Reading a Loop-Rich Binding Site: A Minibinder Against a DUF6966 Domain-Containing Protein

The target is a DUF6966 domain-containing protein from Gammaproteobacteria, and its binding site poses a mixed chemical problem. Much of the surface is loop, running from Met53 to Asp66, with Phe22, Trp23 and Glu74 contributed by helices. Greasy and aromatic side chains (Phe22, Met53, Leu59, Met60, Tyr64) sit among acids (Glu20, Asp58, Asp66, Glu74), and the loops also offer backbone groups that can hydrogen-bond. A binder must therefore bury oil, answer negative charge and satisfy polar backbone, all on one small face.

Target sequence: MKTLIQLLMTCEALLRSVGETFWADKIQAVLKRGGNSLDLYLLEEILSWYGGMGSFNDLMISEYNDHLVEGKDEEKLNNDLNRLRNEIYQEAVRLKRA

The starting binder is an 83-residue helical minibinder.

Starting binder sequence: SLLESMAAAARRARERHGPELDALVEKLDKLLPVLDKNGSDELEQMLVTIVEQNAQRSIKDPDVLAEQKADFARAIEEHEAQS

Predicted starting complex, target first:
């Protein structure tokens, strides 16, 4: 079982690898505030990222979105991002309900 | 095009709110030629999504951001009604 913290760390690393600093920094701030565990306030902040126009859920890795994708497989990167977003969402919901 | 309508909305917002909108307007100005060169519905939808992300990144005042999101939603709805 990958913890939500492990999922967030993996997602931050992916986003920084392509120069997506805005969302990488938002993830880092949650990790720094949470330390070893994520309280309900931080879980609610994470879940707030998944709603609305321009949200984390709509993020696309693309040269047109100022990402550093030269020599990289954009389709694979976006598939990895989609998987991580789904797992982060599901785990945050599970923890909030626990 | 829808992207041109969004650019017009962003320019009007810059007139109301000032330089906080500069980055968004600049991004739209850079993306319009990309659409003109390649001209597909799929490309336009991708660029619209990217512009929405740019607004989220570049507009720090939450009231200004909410207004801009509403302006974009209105432009999208009007464009869809004319299709």
């Amino acid at each position: 079982m990958k913890t939500l913290i492990q999922l967030l760390m993996t997602c931050e690393a992916l986003l920084r690898s392509v120069g997506e600093t805005f969302w990488a920094d938002k993830i880092q701030a949650v990790l720094k505030r949470g330390g070893n565990s994520l309280d309900l306030y931080l879980l609610e902040e994470i879940l707030s990222w998944y709603g609305g126009m321009g949200s984390f859920n709509d993020l696309m890795i693309s040269e047109y979105n100022d990402h550093l994708v030269e020599g990289k497989d954009e389709e694979k990167l976006n598939n990895d991002l989609n998987r991580l977003r789904n797992e982060i969402y599901q785990e945050a919901v599970r923890l909030k309900r626990a | 095009s829808l992207l041109e309508s969004m650019a017009a909305a962003a320019r009007r917002a810059r007139e109301r709110h000032g330089p906080e909108l500069d980055a968004l307007v600049e991004k739209l100005d850079k993306l319009l030629p990309v659409l003109d060169k390649n001209g597909s519905d799929e490309l336009e939808q991708m660029l619209v999504t990217i512009v929405e992300q740019n607004a989220q990144r570049s507009i720090k005042d939450p009231d200004v951001l909410a207004e801009q999101k509403a302006d974009f939603a209105r432009a999208i709805e009007e464009h869809e009604a004319q299709s």

Three of its helices face the target. On helix 2, Lys27 pairs with target Asp66 and hydrogen-bonds to the backbone of Tyr64, while Leu31 and Val34 lie near Tyr64. Helix 3 supplies most of the rest, from Met46 to Arg57. On helix 4, Lys69 and Phe72 cover target Met53. Structures and outcomes alike are computed, not measured, so every binding effect below is a forecast from models. Each round mutates the best design so far and is compared with it.

1. Round 1 puts alanine in place of Leu28 and glutamine in place of Asn54. The pair outperforms the starting design in silico, and both mutations are carried forward. Binder residue 28, on helix 2, has no steady target contact before or after. Residue 54, on helix 3, goes from none to a faint touch on target Asp66. That is too little to explain the gain, and the two mutations are not separated.

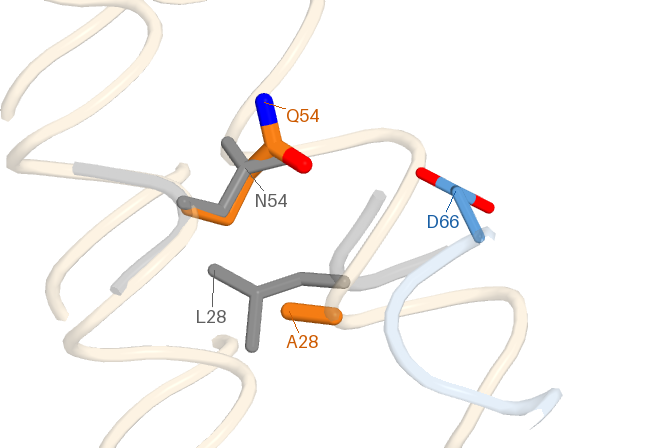
Glutamine in place of Asn54 and alanine in place of Leu28, with the old side chains gray, the new ones orange and target Asp66 blue. Only one of the repeated predictions is pictured each time, with dashes for its possible hydrogen bonds; the description keeps to bonds found in a majority of the models.

2. Round 2 makes four mutations: asparagine in place of Lys27, asparagine in place of Glu52, glutamine in place of Lys69 and aspartate in place of Phe72. Together they underperform the best design so far by a wide margin in silico, and none is kept. The model finds no reliable bound arrangement, so the new contacts are unknown. Before the change, Lys27 paired with target Asp66, and Phe72 covered Met53. Losing a positive charge and putting an acid where an aromatic ring met a greasy side chain probably both hurt, but the round cannot divide the blame.

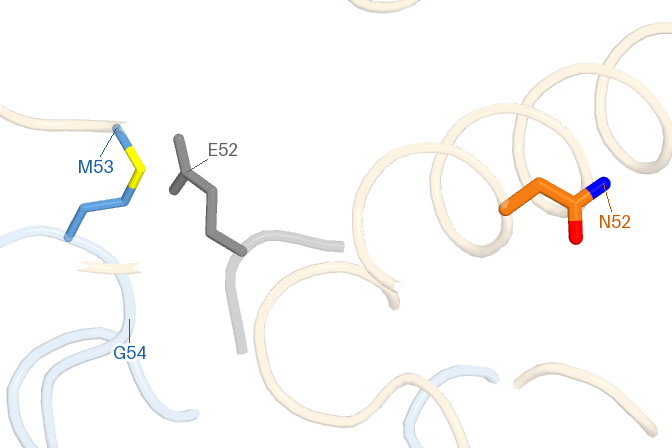
Asparagine in place of Glu52, laid onto the earlier design's pose, near target Met53 and Gly54.

3. Round 3 tries arginine in place of Glu52 and valine in place of Ala73. In silico the pair underperforms the best design so far, which stands. Glu52, on helix 3, lay against target Met53 with its negative charge close to that of Asp58. Arginine keeps the Met53 contact and removes the like charge, while Val73 touches Met53 as lightly as alanine did. The neighboring Gln53 shifts, though: it gives up its hydrogen bonds to the backbone of Gly54 and Ser55 and gains others to Asn65 and the backbone of Asp58. That disturbance may be part of the cost.

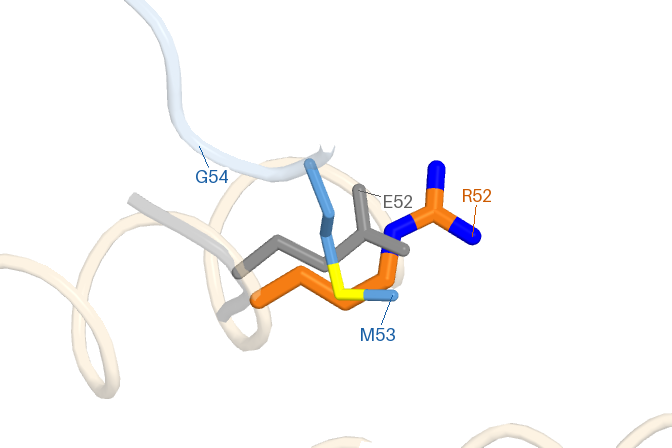
Arginine in place of Glu52, near target Met53 and Gly54.

4. Round 4 is a single mutation, glycine in place of Leu31. It underperforms the best design so far in silico, so leucine stays. Leu31 sits on helix 2 and rests against target Tyr64. Glycine has no side chain to offer that aromatic ring, which is the likeliest reason for the loss, although the model does not settle on a trustworthy pose to confirm it.

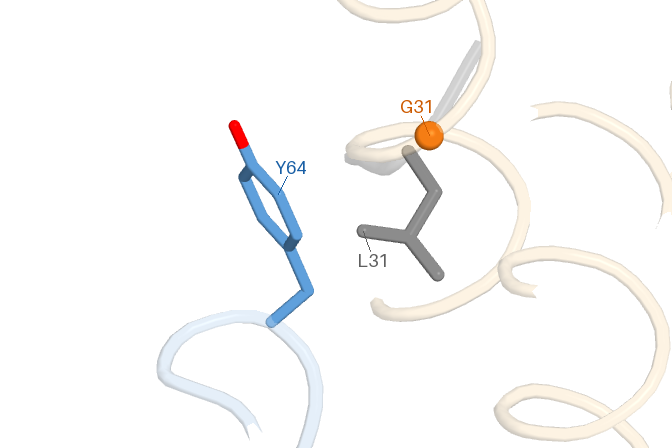
Glycine in place of Leu31, near target Tyr64.

5. Round 5 combines phenylalanine in place of Leu31, glutamine in place of Ile50, methionine in place of Lys69 and leucine in place of Ala73. This set falls far short of the best design so far in silico and is dropped. Ile50, on helix 3, had been lying against target Tyr64 and Asn65, and Lys69 had been bonding to the backbone of Met53 while covering its side chain. Methionine cannot replace that polar bond, and glutamine is a more polar partner for Tyr64. Either could contribute, but with no dependable pose the four effects stay tangled.

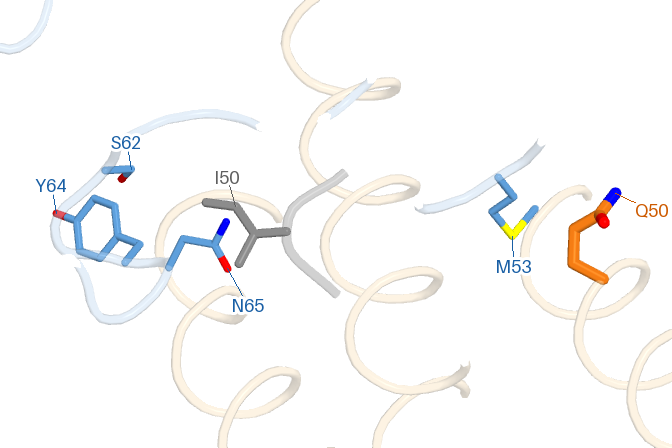
Glutamine in place of Ile50, laid onto the earlier design's pose, near target Met53, Ser62, Tyr64 and Asn65.

6. Round 6 brings in glutamine for Thr49, aspartate for Glu52, histidine for Gln56 and threonine for Ile76. The combination underperforms severely in silico, and the best design so far is unchanged. Thr49 had fitted against target Asp58 and Met60, and Gln56 against Phe22 and Gly54, all from helix 3. Aspartate keeps the negative charge at position 52, so it offers no obvious relief from Asp58. Which of the four does the damage cannot be read, because the predicted complex is unreliable.

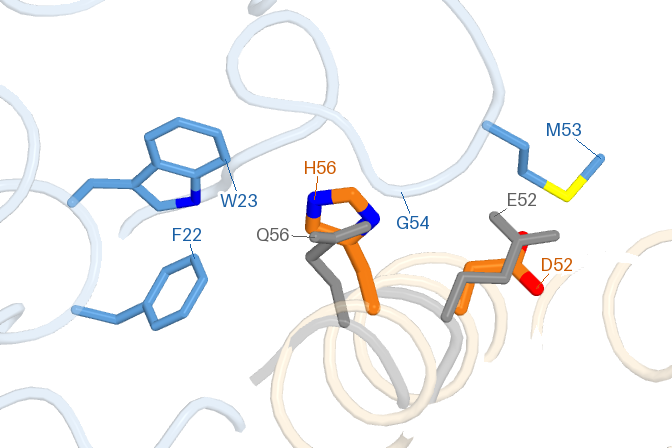
Histidine in place of Gln56 and aspartate in place of Glu52, near target Phe22, Trp23, Met53 and Gly54.

7. Round 7 pairs asparagine in place of Ile50 with phenylalanine in place of Gln56. The double mutant does far worse than the best design so far in silico, and both changes are discarded. Ile50 had met target Tyr64 and Asn65; Gln56 had met Phe22 and Gly54. Asparagine is smaller and more polar than isoleucine, a plausible handicap beside Tyr64. Phenylalanine might seem a natural partner for Phe22, yet nothing here supports it, and no firm pose shows where it goes.

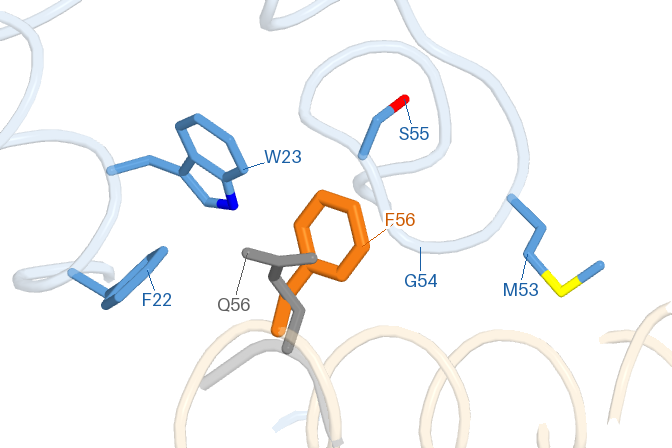
Phenylalanine in place of Gln56, near target Phe22, Trp23, Met53, Gly54 and Ser55.

8. Round 8 places lysine in place of Met46 and glutamate in place of Ala73. The pair outperforms the best design so far in silico and becomes the new reference. On helix 3, Met46 had covered target Met60 and Tyr64; Lys46 keeps Met60 and lets Tyr64 go. On helix 4, Glu73 now rests on Met53, which alanine only grazed. The longer side chain at 73 may help, but the two mutations arrive together and cannot be credited separately.

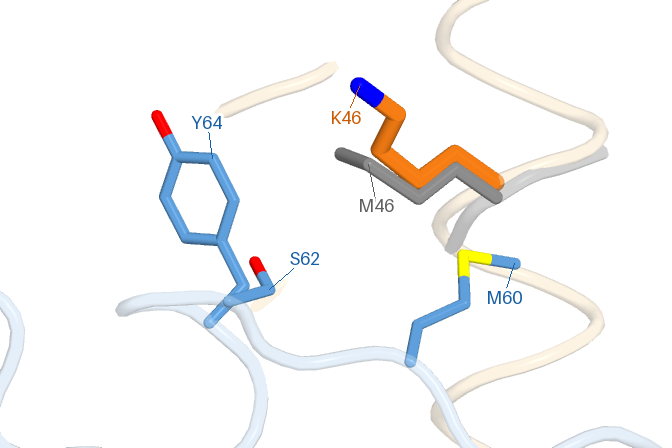
Lysine in place of Met46, near target Met60, Ser62 and Tyr64.

9. Round 9 changes one residue, with glycine in place of Glu52. It outperforms the best design so far in silico, and the glycine is carried forward. Glu52 had packed on target Met53 while holding its negative charge near Asp58; Gly52 only grazes Met53 and Gly54. Relief of repulsion between like charges is a reasonable inference. It cannot be the whole story, since arginine in round 3 also removed the negative charge and did not help, though valine at 73 came with it.

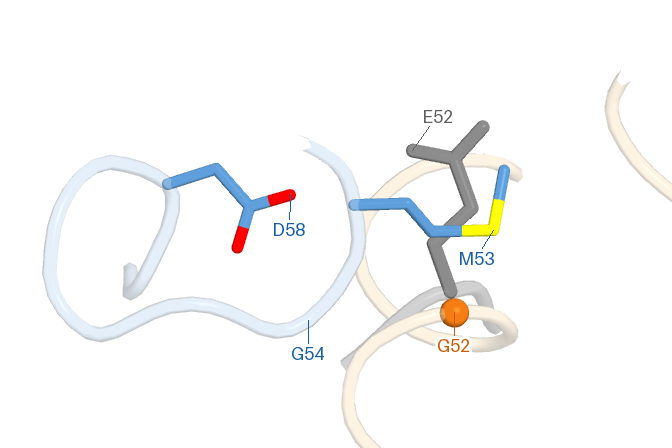
Glycine in place of Glu52, near target Met53, Gly54 and Asp58.

10. Round 10 introduces tryptophan in place of Lys46, serine in place of Ile50, phenylalanine in place of Arg57 and tyrosine in place of Lys69. It underperforms the best design so far by a large margin in silico, and all four are rejected. Arg57, on helix 3, had formed a salt bridge with target Glu20, lain against Phe22 and hydrogen-bonded to Asn65. Phenylalanine could at most keep the greasy part of that role, because it has no charge for Glu20. The other three changes may matter as much, and the pose is too uncertain to tell.

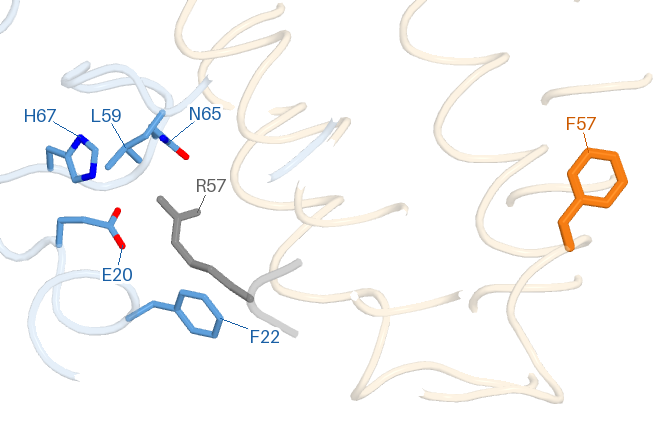
Phenylalanine in place of Arg57, laid onto the earlier design's pose, near target Glu20, Phe22, Leu59, Asn65 and His67.

11. Round 11 tests arginine in place of Glu4, isoleucine in place of Thr49, arginine in place of Gly52 and glutamine in place of Ser83. In silico the set is far behind the best design so far, which remains. Residues 4 and 83 lie away from the target. Ile49 keeps threonine's contacts with Asp58 and Met60, and Arg52 gains both packing on Met53 and a salt bridge with Asp58. Elsewhere, Ile50 loses Met60 and Gln53 loses its hydrogen bond to Asp58. An added salt bridge evidently does not guarantee a better prediction; here the lost neighboring contacts may outweigh it.

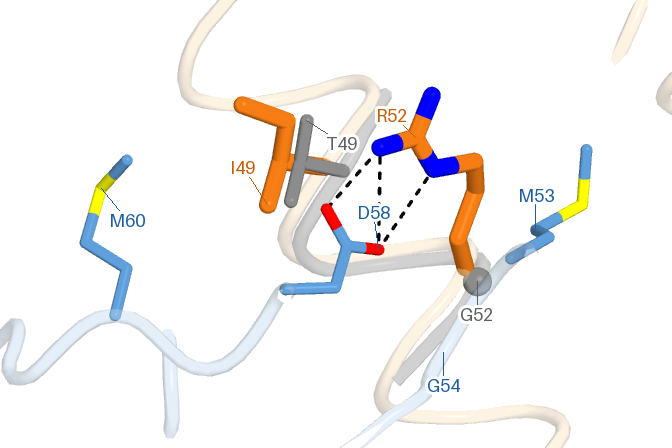
Isoleucine in place of Thr49 and arginine in place of Gly52, near target Met53, Gly54, Asp58 and Met60.

12. Round 12 substitutes leucine for Lys27, aspartate for Thr49, lysine for Gln56 and glycine for Glu73. The result is a very large loss against the best design so far in silico, and nothing is retained. Leucine cannot form Lys27's salt bridge with target Asp66, and aspartate at 49 brings a negative charge to a spot that touches Asp58. Both are poor electrostatic choices on paper. With four mutations and no credible pose, their shares remain unknown.

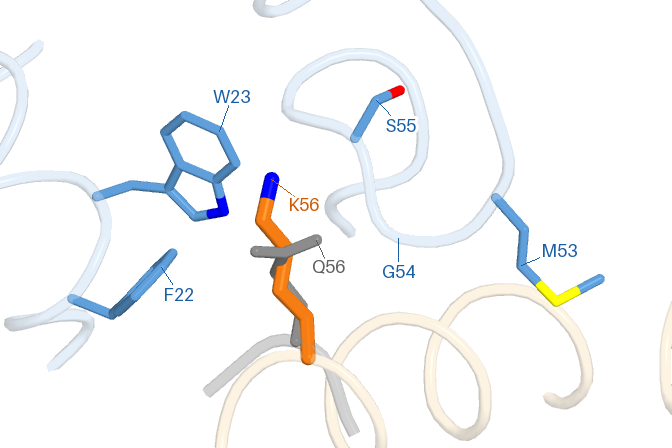
Lysine in place of Gln56, near target Phe22, Trp23, Met53, Gly54 and Ser55.

13. Round 13 joins histidine in place of Leu31 to phenylalanine in place of Arg57. The double mutant underperforms badly in silico, leaving the best design so far as it was. Leu31 had packed against target Tyr64, and Arg57 had bridged to Glu20 while also contacting Phe22 and Asn65. Giving up the positive charge opposite Glu20 is a likely cost, and histidine is more polar than the leucine it replaces. No dependable pose separates the two.

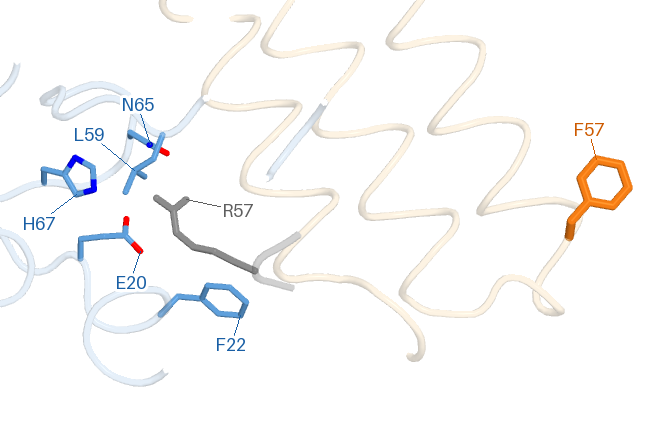
Phenylalanine in place of Arg57, laid onto the earlier design's pose, near target Glu20, Phe22, Leu59, Asn65 and His67.

14. Round 14 sets alanine in place of Lys37, proline in place of Gly39, aspartate in place of Glu44 and glutamate in place of Gln54. In silico this set performs about level with the best design so far, so it is not adopted. Residues 37, 39 and 44 have no steady contact with the target. Glu54 places a negative charge near target Asp66, while Gln53 picks up a hydrogen bond to Trp23. A small penalty and a small gain might cancel, but the contacts do not prove it.

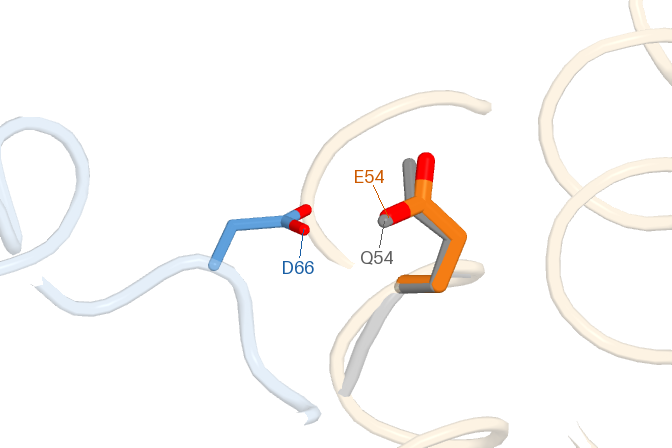
Glutamate in place of Gln54, near target Asp66.

15. Round 15 is valine in place of Gln68, on helix 4. It neither outperforms nor clearly underperforms the best design so far in silico, and glutamine stays. Position 68 has no steady target contact with either residue. The one notable difference is at binder Arg57, whose salt bridge moves from target Glu20 to Asp66. Exchanging one acidic partner for another fits a level result.

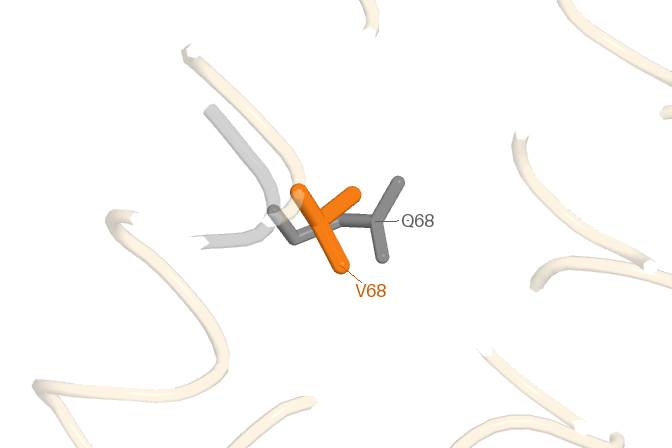
Valine in place of Gln68, where no target residue is close enough to be drawn.

16. Round 16 couples asparagine in place of Lys27 with alanine in place of Gly52. The pair falls far below the best design so far in silico, and both are dropped. Asn27 only grazes target Asp66, losing lysine's salt bridge and its hydrogen bond to the backbone of Tyr64. Ala52 gains packing on Met53, but Lys69 loses both of its contacts with that residue. Arg57 now pairs with Asp66, evidently without making good the loss. The missing charge at 27 is a likely contributor, though alanine's share is not isolated.

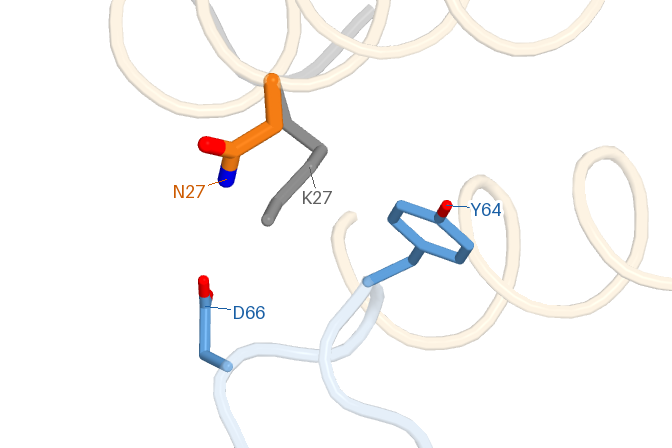
Asparagine in place of Lys27, near target Tyr64 and Asp66.

17. Round 17 carries arginine in place of Glu4, aspartate in place of Ser5, proline in place of Gly39 and isoleucine in place of Val64. This set outperforms the best design so far in silico, and all four mutations are kept. None of these residues steadily touches the target, before or after. The only contact gained is Glu73 of the binder settling more fully on target Met53. That hardly accounts for the improvement, so its cause stays open, as does the share of each mutation.

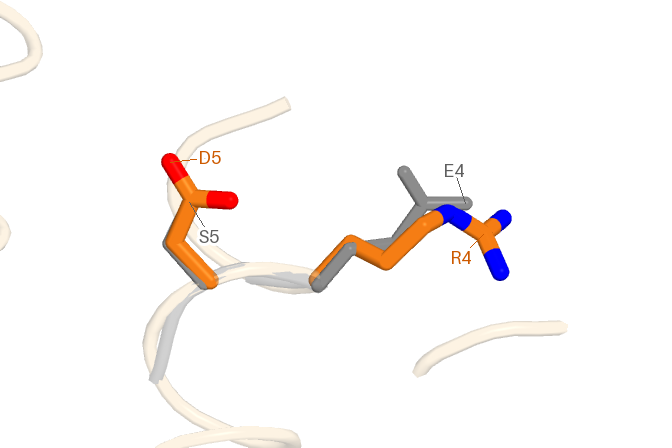
Arginine in place of Glu4 and aspartate in place of Ser5, where no target residue is close enough to be drawn.

18. Round 18 isolates glutamine in place of Ile50. Alone, it underperforms the best design so far by a wide margin in silico, and isoleucine is retained. Ile50 had touched target Met60, Tyr64 and Asn65. Gln50 keeps the last two and even adds a hydrogen bond to Asn65, but it loses Met60, and Lys69 and Glu73 both lose their packing on Met53. The likely lesson is that a polar side chain suits this greasy spot poorly, and one new hydrogen bond does not compensate.

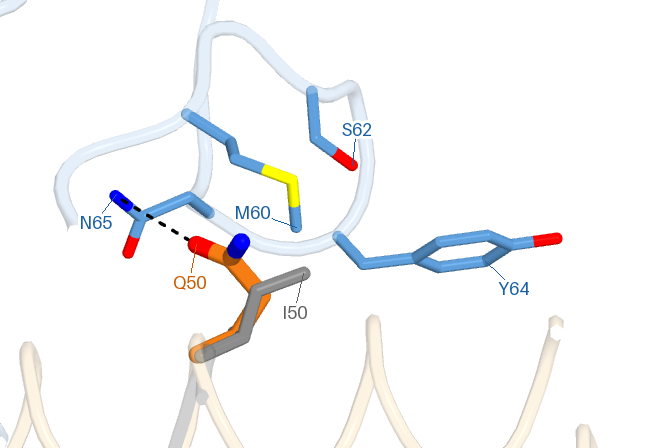
Glutamine in place of Ile50, near target Met60, Ser62, Tyr64 and Asn65.

19. Round 19 applies arginine in place of Lys46, arginine in place of Gln53, leucine in place of Arg57 and valine in place of Ile76. Together they underperform drastically in silico, and the best design so far is kept. Lys46 had by now paired with target Glu74 as well as covering Met60. Gln53 had bonded to Asp58 and to the backbone of Gly54 and Ser55. Leucine at 57 cannot replace arginine's salt bridge with Glu20, a probable weakness, but the unreliable pose leaves the other changes equally open to blame.

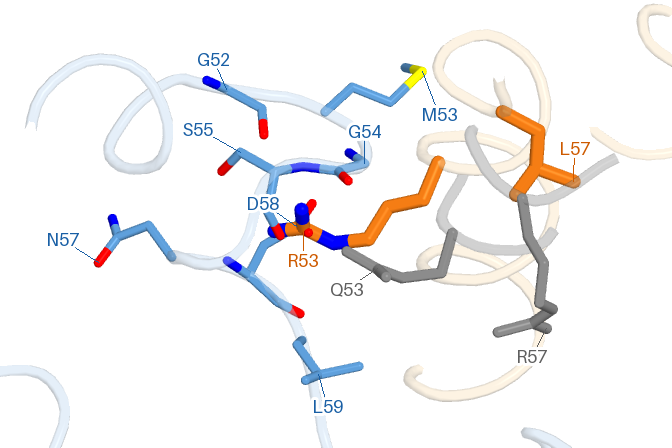
Arginine in place of Gln53 and leucine in place of Arg57, laid onto the earlier design's pose, near target Gly52, Met53, Gly54, Ser55, Asn57, Asp58 and Leu59.

The overall best is the design from round 17, which also carries the mutations kept from rounds 1, 8 and 9. It is predicted to be far better than the starting binder, and its modeled interface is confident.

Final binder sequence: SLLRDMAAAARRARERHGPELDALVEKADKLLPVLDKNPSDELEQKLVTIVGQQAQRSIKDPDILAEQKADFERAIEEHEAQS

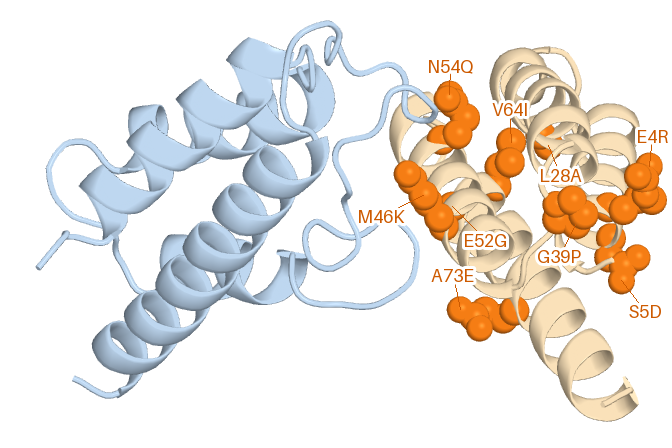
The whole final complex, with the target pale blue, the binder pale orange and the side chains that differ from the start shown as orange spheres.

What does this target want from a binder? The predictions favor a greasy core on helices 2 and 3, facing target Tyr64 and Met60. Isoleucine at 50 has the clearest support, since glutamine alone fails there; leucine at 31 is also backed by a single mutation, to glycine. Val34 and Leu47 join this core but were never varied.

Around it, the predictions favor positive charge facing the target's acids: lysine at 27 for Asp66, arginine at 57 for Glu20 and, more tentatively, lysine at 46 for Glu74. Every replacement at 27 and 57 lost, though always in company. Gln53, Gln56, Thr49, Lys69 and Phe72 are also best left alone on present evidence, which again comes only from combined mutations.

Position 52 favors glycine. Avoid an acid near Asp58, but do not expect a bulky basic residue to be the remedy. Glutamate at 73 sits well over Met53, although its benefit was never isolated. Finally, mutations away from the interface can accompany a predicted gain that contacts do not explain, so they deserve testing one at a time.